A minibinder against 3-hydroxyacyl-ACP dehydratase

The surface covered by this binder combines the edge of a β-strand, part of a helix and the loops around them. It offers backbone groups for hydrogen bonding and nonpolar side chains interspersed with charged ones. It belongs to a Bacteroidota 3-hydroxyacyl-ACP dehydratase, an enzyme of fatty acid synthesis. The 74-residue binder meets it with an N-terminal strand and, chiefly, its second and third helices.

Target sequence: MKTVDITNFIPQRAPFVMIDDIVSADEKLSVTTLNIRNGHLFVKEGYFTEPGLVENMAQTAAAGTGYYAQLAGKTAPVGFIGALKNLNIIELPKVGDTIKTEVNFLNQVLNVHIVQGRVYLNNKEIANCELKIFLQES

Starting binder sequence: NSVNFEFEFVPTEEELGQHIDYINMLILANLLLYIVRKQAKEIEDEDERRRKVEDGERWAAEVLEKVKEGIAAQ

Co-folded model of the target and the binder:
């Protein structure tokens, strides 16, 4: 699935957008891709750094929720990162790399979502993290 | 370069009243500094360790300034 305008599914705008396309989305799983570019906020010395990867995972969660909300005729929620647990970075991707990010929705209490994010480069997992994301209707 | 850690940020009520992009970037800037300080602890030379932290603080400030500019442009 190729996304024409990702900003229909997340509230972030340039320069804050950290996803390019939604590959698939349902209530339990969201998958996105991102081509790493020098204009991204958390690029340093040619690498997309840990905060960028965390934001990419968080925006993947929000995009999946926004995609599902749009199908139900609702507006995309706004969200922020409340916590992360066990951020494991195996490798930082470089400018020019395309990463694929998968977020599994593990639990939800009201507007708080517990998710497991996994980031892949060339079909190898390069990062994973458990995130607590607060999602609010805008 | 496997890094494993935990990080939690709970916004204050005042912070929750600000633009959501600013809140998120503030959270991520704090994560950046946490990582930089953790990395700096492995540097034996005191001057080099201090410069590592100072460079990270400068970078975090630069990111937050770009965030403010980006919000103002919207």
């Amino acid at each position: 699935m190729k996304t024409v305008d990702i900003t229909n599914f997340i509230p972030q705008r340039a320069p804050f957008v950290m996803i390019d396309d939604i590959v698939s989305a349902d209530e339990k799983l969201s998958v996105t891709t991102l081509n790493i570019r020098n204009g991204h906020l958390f690029v340093k010395e040619g690498y997309f750094t840990e905060p960028g990867l965390v934001e990419n995972m968080a925006q993947t969660a929000a995009a999946g929720t926004g995609y599902y909300a749009q199908l139900a005729g609702k507006t995309a929620p706004v969200g922020f990162i409340g916590a992360l647990k066990n951020l494991n970075i195996i490798e930082l991707p470089k400018v020019g790399d395309t990463i694929k990010t998968e977020v599994n929705f593990l639990n939800q209490v009201l507007n708080v979502h517990i998710v497991q994010g996994r980031v892949y480069l060339n079909n190898k997992e390069i990062a994973n993290c458990e995130l607590k994301i607060f999602l609010q209707e805008s | 370069n496997s890094v494993n850690f935990e990080f939690e940020f709970v916004p204050t009520e005042e912070e929750l009243g600000q633009h959501i992009d600013y809140i998120n970037m503030l959270i991520l800037a704090n994560l950046l500094l946490y990582i930089v300080r953790k990395q700096a602890k492995e540097i034996e030379d005191e001057d080099e360790r201090r410069r590592k932290v100072e460079d990270g603080e400068r970078w975090a400030a630069e990111v937050l300034e770009k965030v403010k500019e980006g919000i103002a442009a919207q």

All structures and all effects of sequence changes are computed predictions, not measurements. Each candidate is made from, and compared with, the best design so far, called the reference.

1. F7L replaces binder Phe7, a strand residue that shares a backbone hydrogen bond with target Leu84 and packs against it. With this change, the predicted verdict for binding is no difference, and the reference stands. Leu7 keeps both interactions, and binder Leu31 gains contact with target Leu87, suggesting that an aromatic ring is dispensable here.

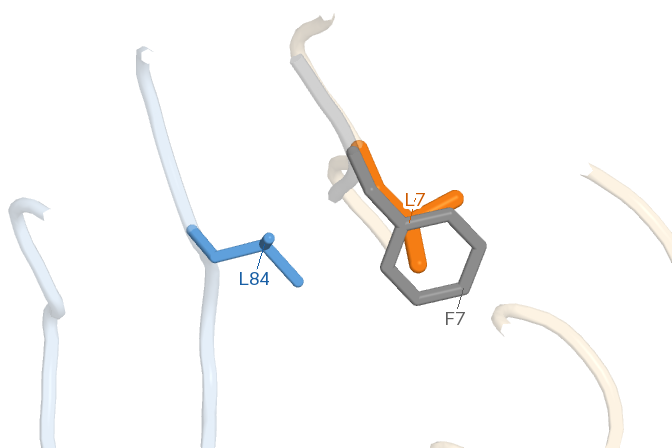
F7L beside target Leu84, with the old side chain in gray, the new one in orange and the target in blue. Dashes in these pictures mark polar contacts in a single prediction; only those that persist from model to model count as bonds in the text.

2. M25A shortens Met25 of the binder's second helix, which lies against target Phe16, Leu41, Phe42 and Glu55. In the modelled complex the change enhances affinity, and it is carried forward. Ala25 touches only Phe16, but binder Asp21 now meets target Gln12 and hydrogen-bonds to the Arg13 backbone, while binder Asn24 reaches Phe16. Although some packing is lost elsewhere, the smaller residue may let this helix settle more favorably.

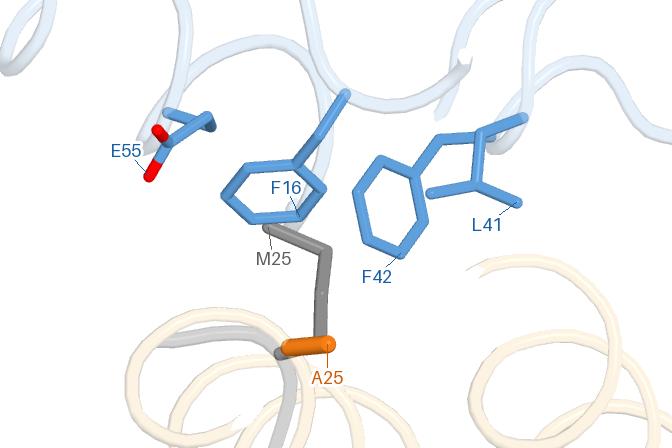
M25A with target Phe16, Leu41, Phe42 and Glu55.

3. V3L enlarges binder Val3, which only grazes target Leu87, Asn88 and Ile89. It appears to have no effect on predicted binding and is set aside. Leu3 reaches target Glu50 and forms a backbone hydrogen bond with Asn88, and further backbone bonds appear along the binder strand. Packing lost at target Gly79 and Pro51 may offset these additions.

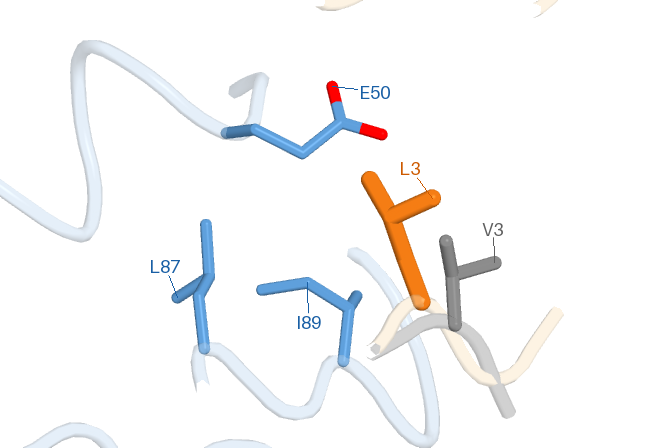
V3L with target Glu50, Leu87 and Ile89.

4. L32Y exchanges Leu32 of the binder's second helix, which rests on target Pro51, for tyrosine. The computed result for binding is a gain, and this candidate becomes the reference. Tyr32 stays on Pro51, binder Trp59 joins it there, and binder Leu28 reaches target Ile81. Aromatic rings often stack well on proline, and a polar tip may suit a site bordered by target Lys44 and Glu50.

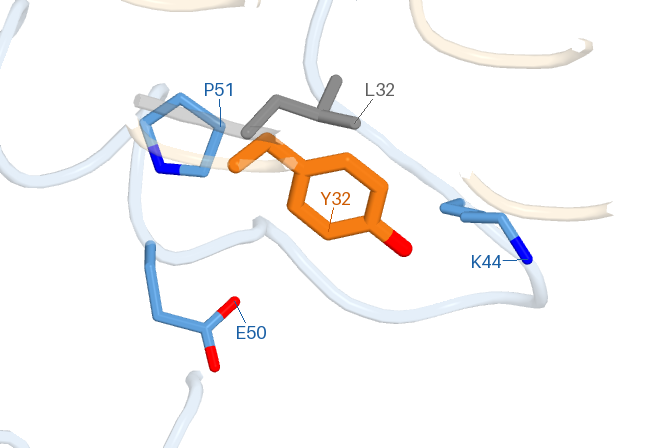
L32Y with target Lys44, Glu50 and Pro51.

5. Y32W/W59I alters binder Tyr32, on target Pro51, together with Trp59 of the binder's third helix, which spans target Phe42, Lys44, Thr49 and Pro51. If the pair is introduced, the predicted verdict is impaired binding, so neither change is kept. Trp32 covers Lys44, Thr49 and Pro51, but Ile59 retains only Lys44. The relocated tryptophan seems a poor substitute, perhaps because it misses Phe42, though the two effects cannot be separated.

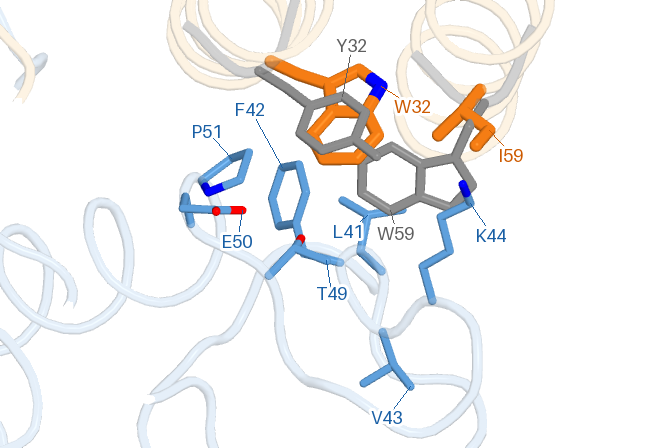
Y32W/W59I with target Phe42, Lys44, Thr49, Pro51 and their neighbors.

6. L28R puts a charge in place of binder Leu28, which sits among target Phe16, Phe42, Pro51, Val54, Glu55 and Ile81. For the modelled complex, the variant is affinity-neutral, and leucine stays. Arg28 keeps these partners except Phe16 and forms a salt bridge with Glu55. Its flexible stem probably stands in for leucine, with the ion pair repaying the cost of enclosing a charge.

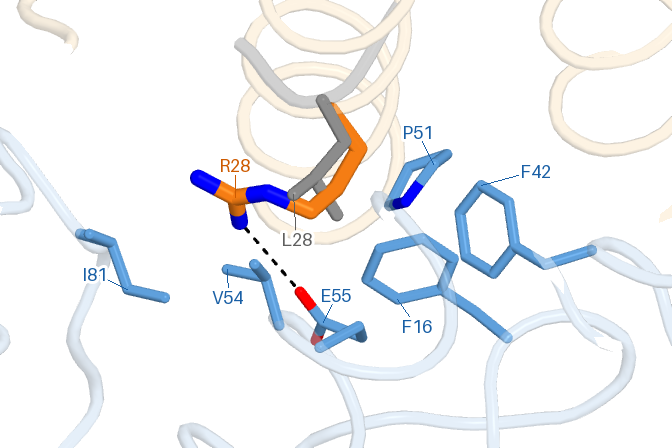
L28R with target Phe16, Phe42, Pro51, Val54, Glu55 and Ile81.

7. W59D substitutes a small acid for binder Trp59, whose ring covers target Phe42, Lys44, Thr49 and Pro51. In the prediction it appears to impair binding severely, and it is dropped. Asp59 touches only Lys44, forming a salt bridge as binder Asp55 loses its own to that lysine. Trading one ion pair for another presumably does little to replace the broad packing of the indole.

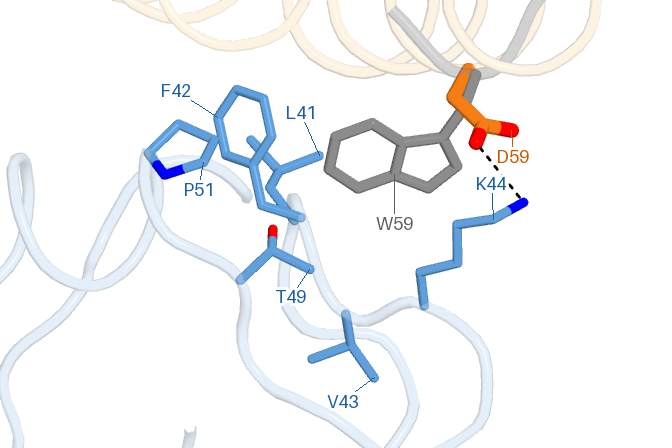
W59D with target Leu41, Phe42, Val43, Lys44, Thr49 and Pro51.

8. F7L is now made in the reference carrying M25A/L32Y, where binder Phe7 still pairs with and packs against target Leu84. The computed result for binding is parity, leaving the reference unchanged. Leu7 keeps the backbone bond but loses the packing. Along the strand, backbone bonding to target Leu87 passes from binder Phe5 to Val3, and binder Phe9 bonds to target Gly82, so small adjustments may compensate.

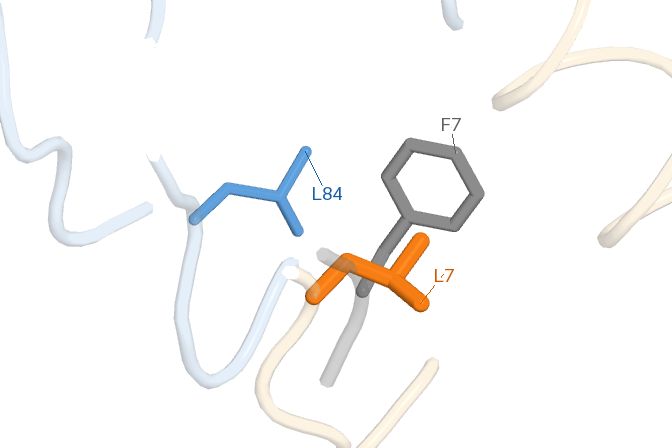
F7L beside target Leu84.

9. N4V/Y32E changes binder Asn4, in slight contact with target Asn86, Leu87 and Asn88, and binder Tyr32, on target Pro51. With both introduced, the expected verdict for binding is no change, and neither is adopted. Val4 packs against Asn86 and Asn88, while Glu32 holds Pro51 but approaches the like charge of target Glu50. Better strand packing could be balancing that repulsion, or each change could matter little.

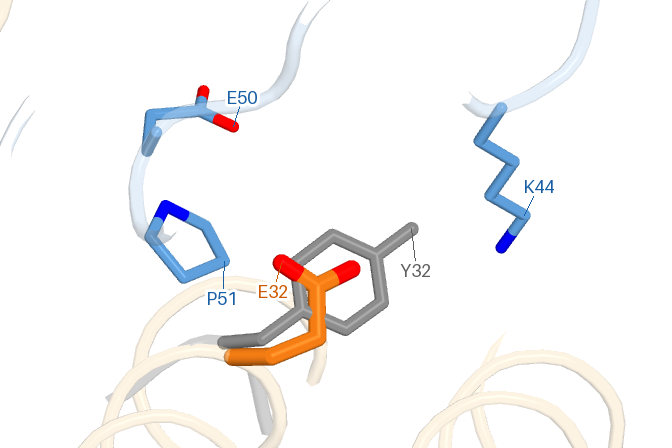
Y32E with target Lys44, Glu50 and Pro51.

10. N24L/Q74E replaces binder Asn24, which touches target Phe16 and Phe80 and hydrogen-bonds to the backbone of Gly79 and Ile81, along with the binder's terminal Gln74, which lies on target Arg13. The variant sharply reduces modelled affinity and is discarded. Leu24 contacts target Gln12, Phe16 and Phe80 but cannot make the hydrogen bonds, nearby helix residues lose packing, and Glu74 hardly reaches Arg13. Loss of the Asn24 amide is the likelier cause, although neither change is tested alone.

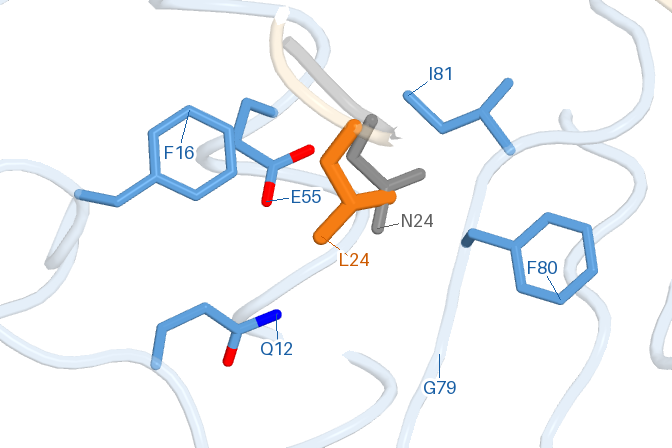
N24L with target Gln12, Phe16, Glu55, Gly79, Phe80 and Ile81.

11. F9A removes the ring of binder Phe9, a strand residue that merely brushes target Gly82. It appears to leave predicted binding unaffected and is not retained. Ala9 lies against Gly82 and shares a backbone hydrogen bond with it, while binder Glu8 loses contact with target Ala83. The ring probably contributes little to this interface.

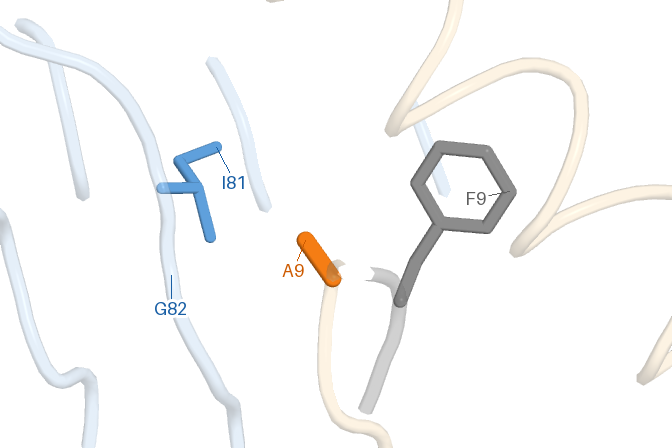
F9A with target Ile81 and Gly82.

12. S2W places a large ring at binder Ser2, a loop residue whose backbone hydrogen-bonds to target Ile89. Computed binding is level with the reference, which remains in place. Trp2 gives up that bond, forms one with target Asn88, and packs against Asn88 and Ile90. Contacts so near a chain end may be too mobile to add much.

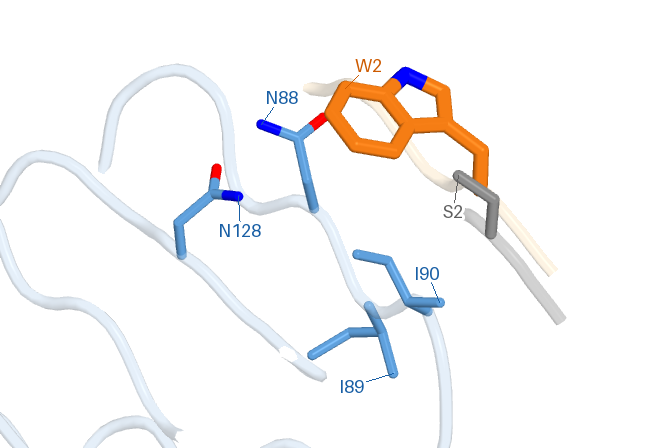
S2W with target Asn88, Ile89, Ile90 and Asn128.

13. E6D shortens binder Glu6, a strand residue lying against target Lys85. If it is introduced, the predicted verdict for binding is improvement, and the change joins the reference. Asp6 keeps Lys85 and adds a hydrogen bond to the backbone of target Asn86. Binder Leu16 and Ile23 also meet target Phe80, and binder Leu31 meets target Leu87. The shorter chain plausibly holds the same charge where it can accept a backbone hydrogen bond.

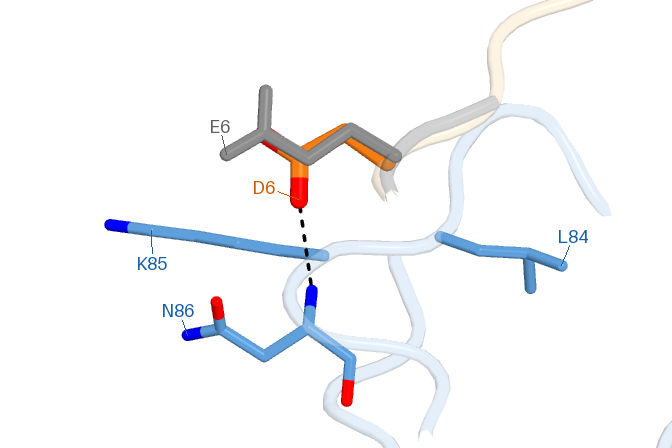
E6D with target Leu84, Lys85 and Asn86.

14. V63T swaps a methyl group for a hydroxyl at Val63 of the binder's third helix, which contacts target Leu41 and Phe42. In the modelled complex the change is affinity-neutral, and valine is kept. Thr63 preserves both contacts, and binder Tyr32 gains one with target Lys44. The similar branched shape probably explains the tolerance.

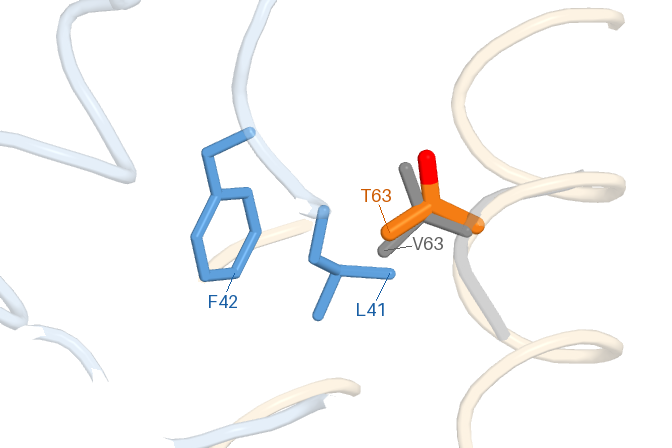
V63T with target Leu41 and Phe42.

15. L28F brings an aromatic ring to binder position 28, where leucine contacts target Phe16, Phe42, Pro51, Val54, Glu55 and Ile81. It appears to impair predicted binding greatly and is rejected. Phe28 has the same partners, and only the contact of binder Ile27 with Ile81 disappears, which hardly explains so large a loss. Since flexible arginine is tolerated, a broad, rigid ring may simply fit the pocket poorly.

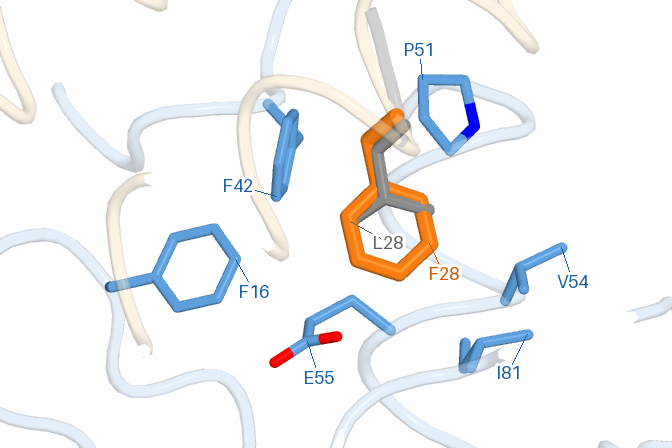
L28F with target Phe16, Phe42, Pro51, Val54, Glu55 and Ile81.

16. F7D/Y32L puts an acid in place of binder Phe7, which pairs with and rests on target Leu84, and returns binder Tyr32, on target Pro51, to leucine. The computed result for binding is a large loss, and the reference stands. Asp7 retains only the backbone bond, Leu32 still touches Pro51, and binder Leu28 loses target Ile81. Undoing the favorable L32Y and setting a charge beside nonpolar Leu84 may both contribute, in unknown shares.

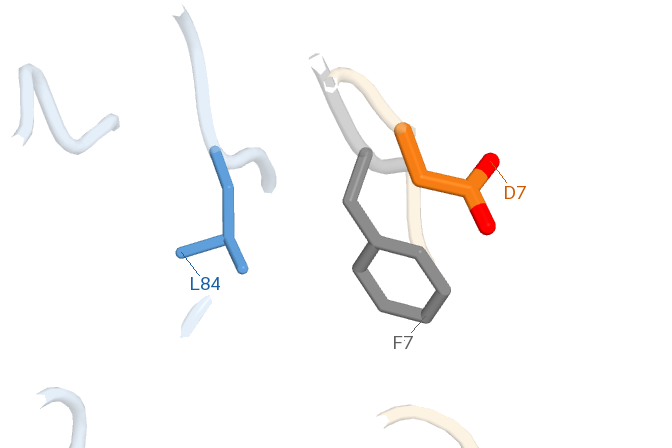
F7D beside target Leu84.

17. F5V/I27F shrinks binder Phe5, which pairs with and packs against target Leu87, and enlarges Ile27 of the binder's second helix, which touches target Phe80 and Ile81. With both introduced, the predicted verdict is improved binding, and both are carried forward. Val5 keeps its hold on Leu87, while Phe27 extends along target Ile81, Gly82, Ala83 and Leu84, and binder Phe7 ceases to pack on Leu84. The new ring may suit the open surface over glycine and alanine, but the gain belongs to the pair.

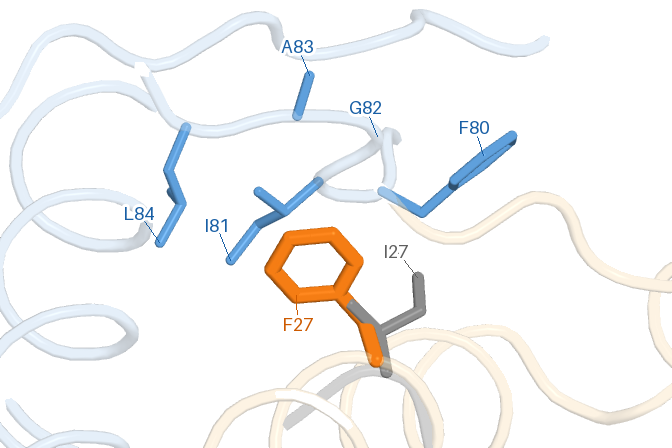
I27F with target Phe80, Ile81, Gly82, Ala83 and Leu84.

18. S2H replaces binder Ser2, which in this reference makes only glancing contact with target Ile89. It appears to make no difference to computed binding, so serine remains. His2 packs against target Ile90, but, as with tryptophan, extra contact at this end of the binder seems to count for little.

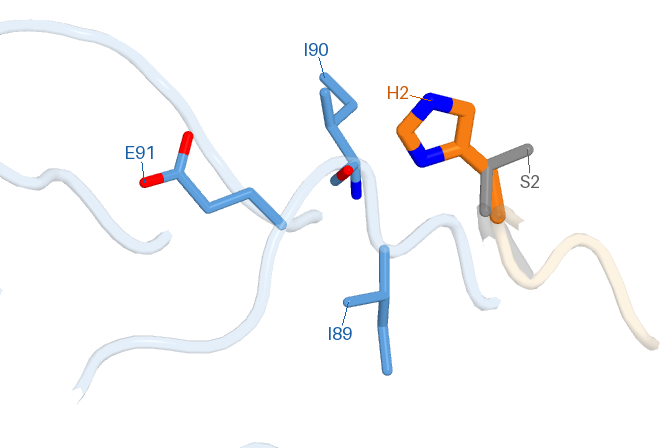
S2H with target Ile89, Ile90 and Glu91.

19. I35L moves the side-chain branch of Ile35, which leans on target Glu50 from the binder's second helix. Predicted binding shows parity with the reference, and the change is not taken up. Leu35 keeps that contact, and binder Val3 gains one with target Leu87. Either isomer seems to supply enough nonpolar surface.

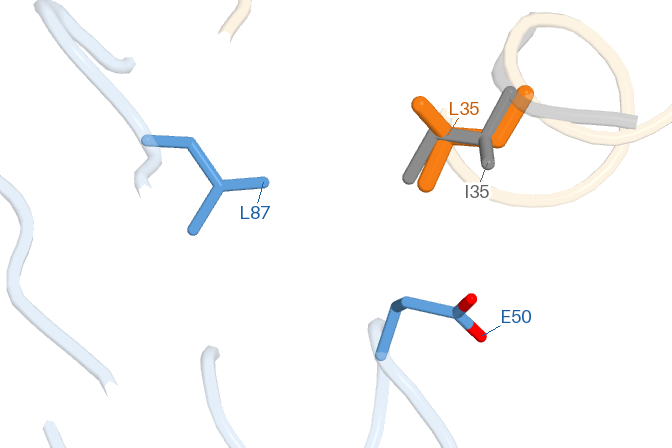
I35L with target Glu50 and Leu87.

The best design of the series is candidate 17, which carries F5V/E6D/M25A/I27F/L32Y. It is predicted to bind far better than the starting design, and its interface is modelled with confidence.

Final binder sequence: NSVNVDFEFVPTEEELGQHIDYINALFLANLYLYIVRKQAKEIEDEDERRRKVEDGERWAAEVLEKVKEGIAAQ

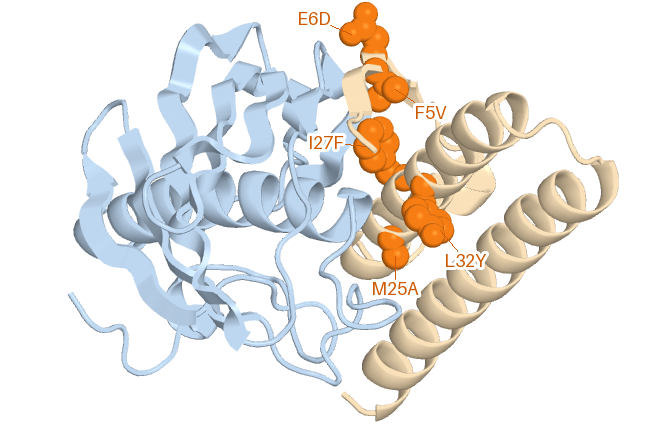
The whole final complex, with the target in pale blue, the binder in pale orange and the side chains that differ from the start as orange spheres.

The predictions favor a binder that pairs a strand with the target backbone from Gly82 to Ile89. Side chains along this binder segment are fairly permissive, with neutral substitutions at positions 2, 3 and 9. Position 6 prefers aspartate to glutamate, probably for its bond to the backbone of target Asn86. Position 7 accepts phenylalanine or leucine, whereas aspartate is suspect, though tried only in a pair.

The binder's second helix is more demanding. The favored arrangement has asparagine at 24, bonded to the backbone of target Gly79 and Ile81, a small alanine at 25, and leucine at 28 in the pocket around target Phe42, Pro51 and Val54, where arginine is also tolerated. Phenylalanine at binder position 27 is favored together with valine at 5, and tyrosine is preferred to leucine at 32. On the binder's third helix, Trp59 supplies broad cover for target Phe42, Lys44, Thr49 and Pro51. The predictions argue against a small residue at binder position 59, a rigid ring at 28, the bulk of methionine at 25 and, less certainly, a nonpolar replacement for the amide at 24.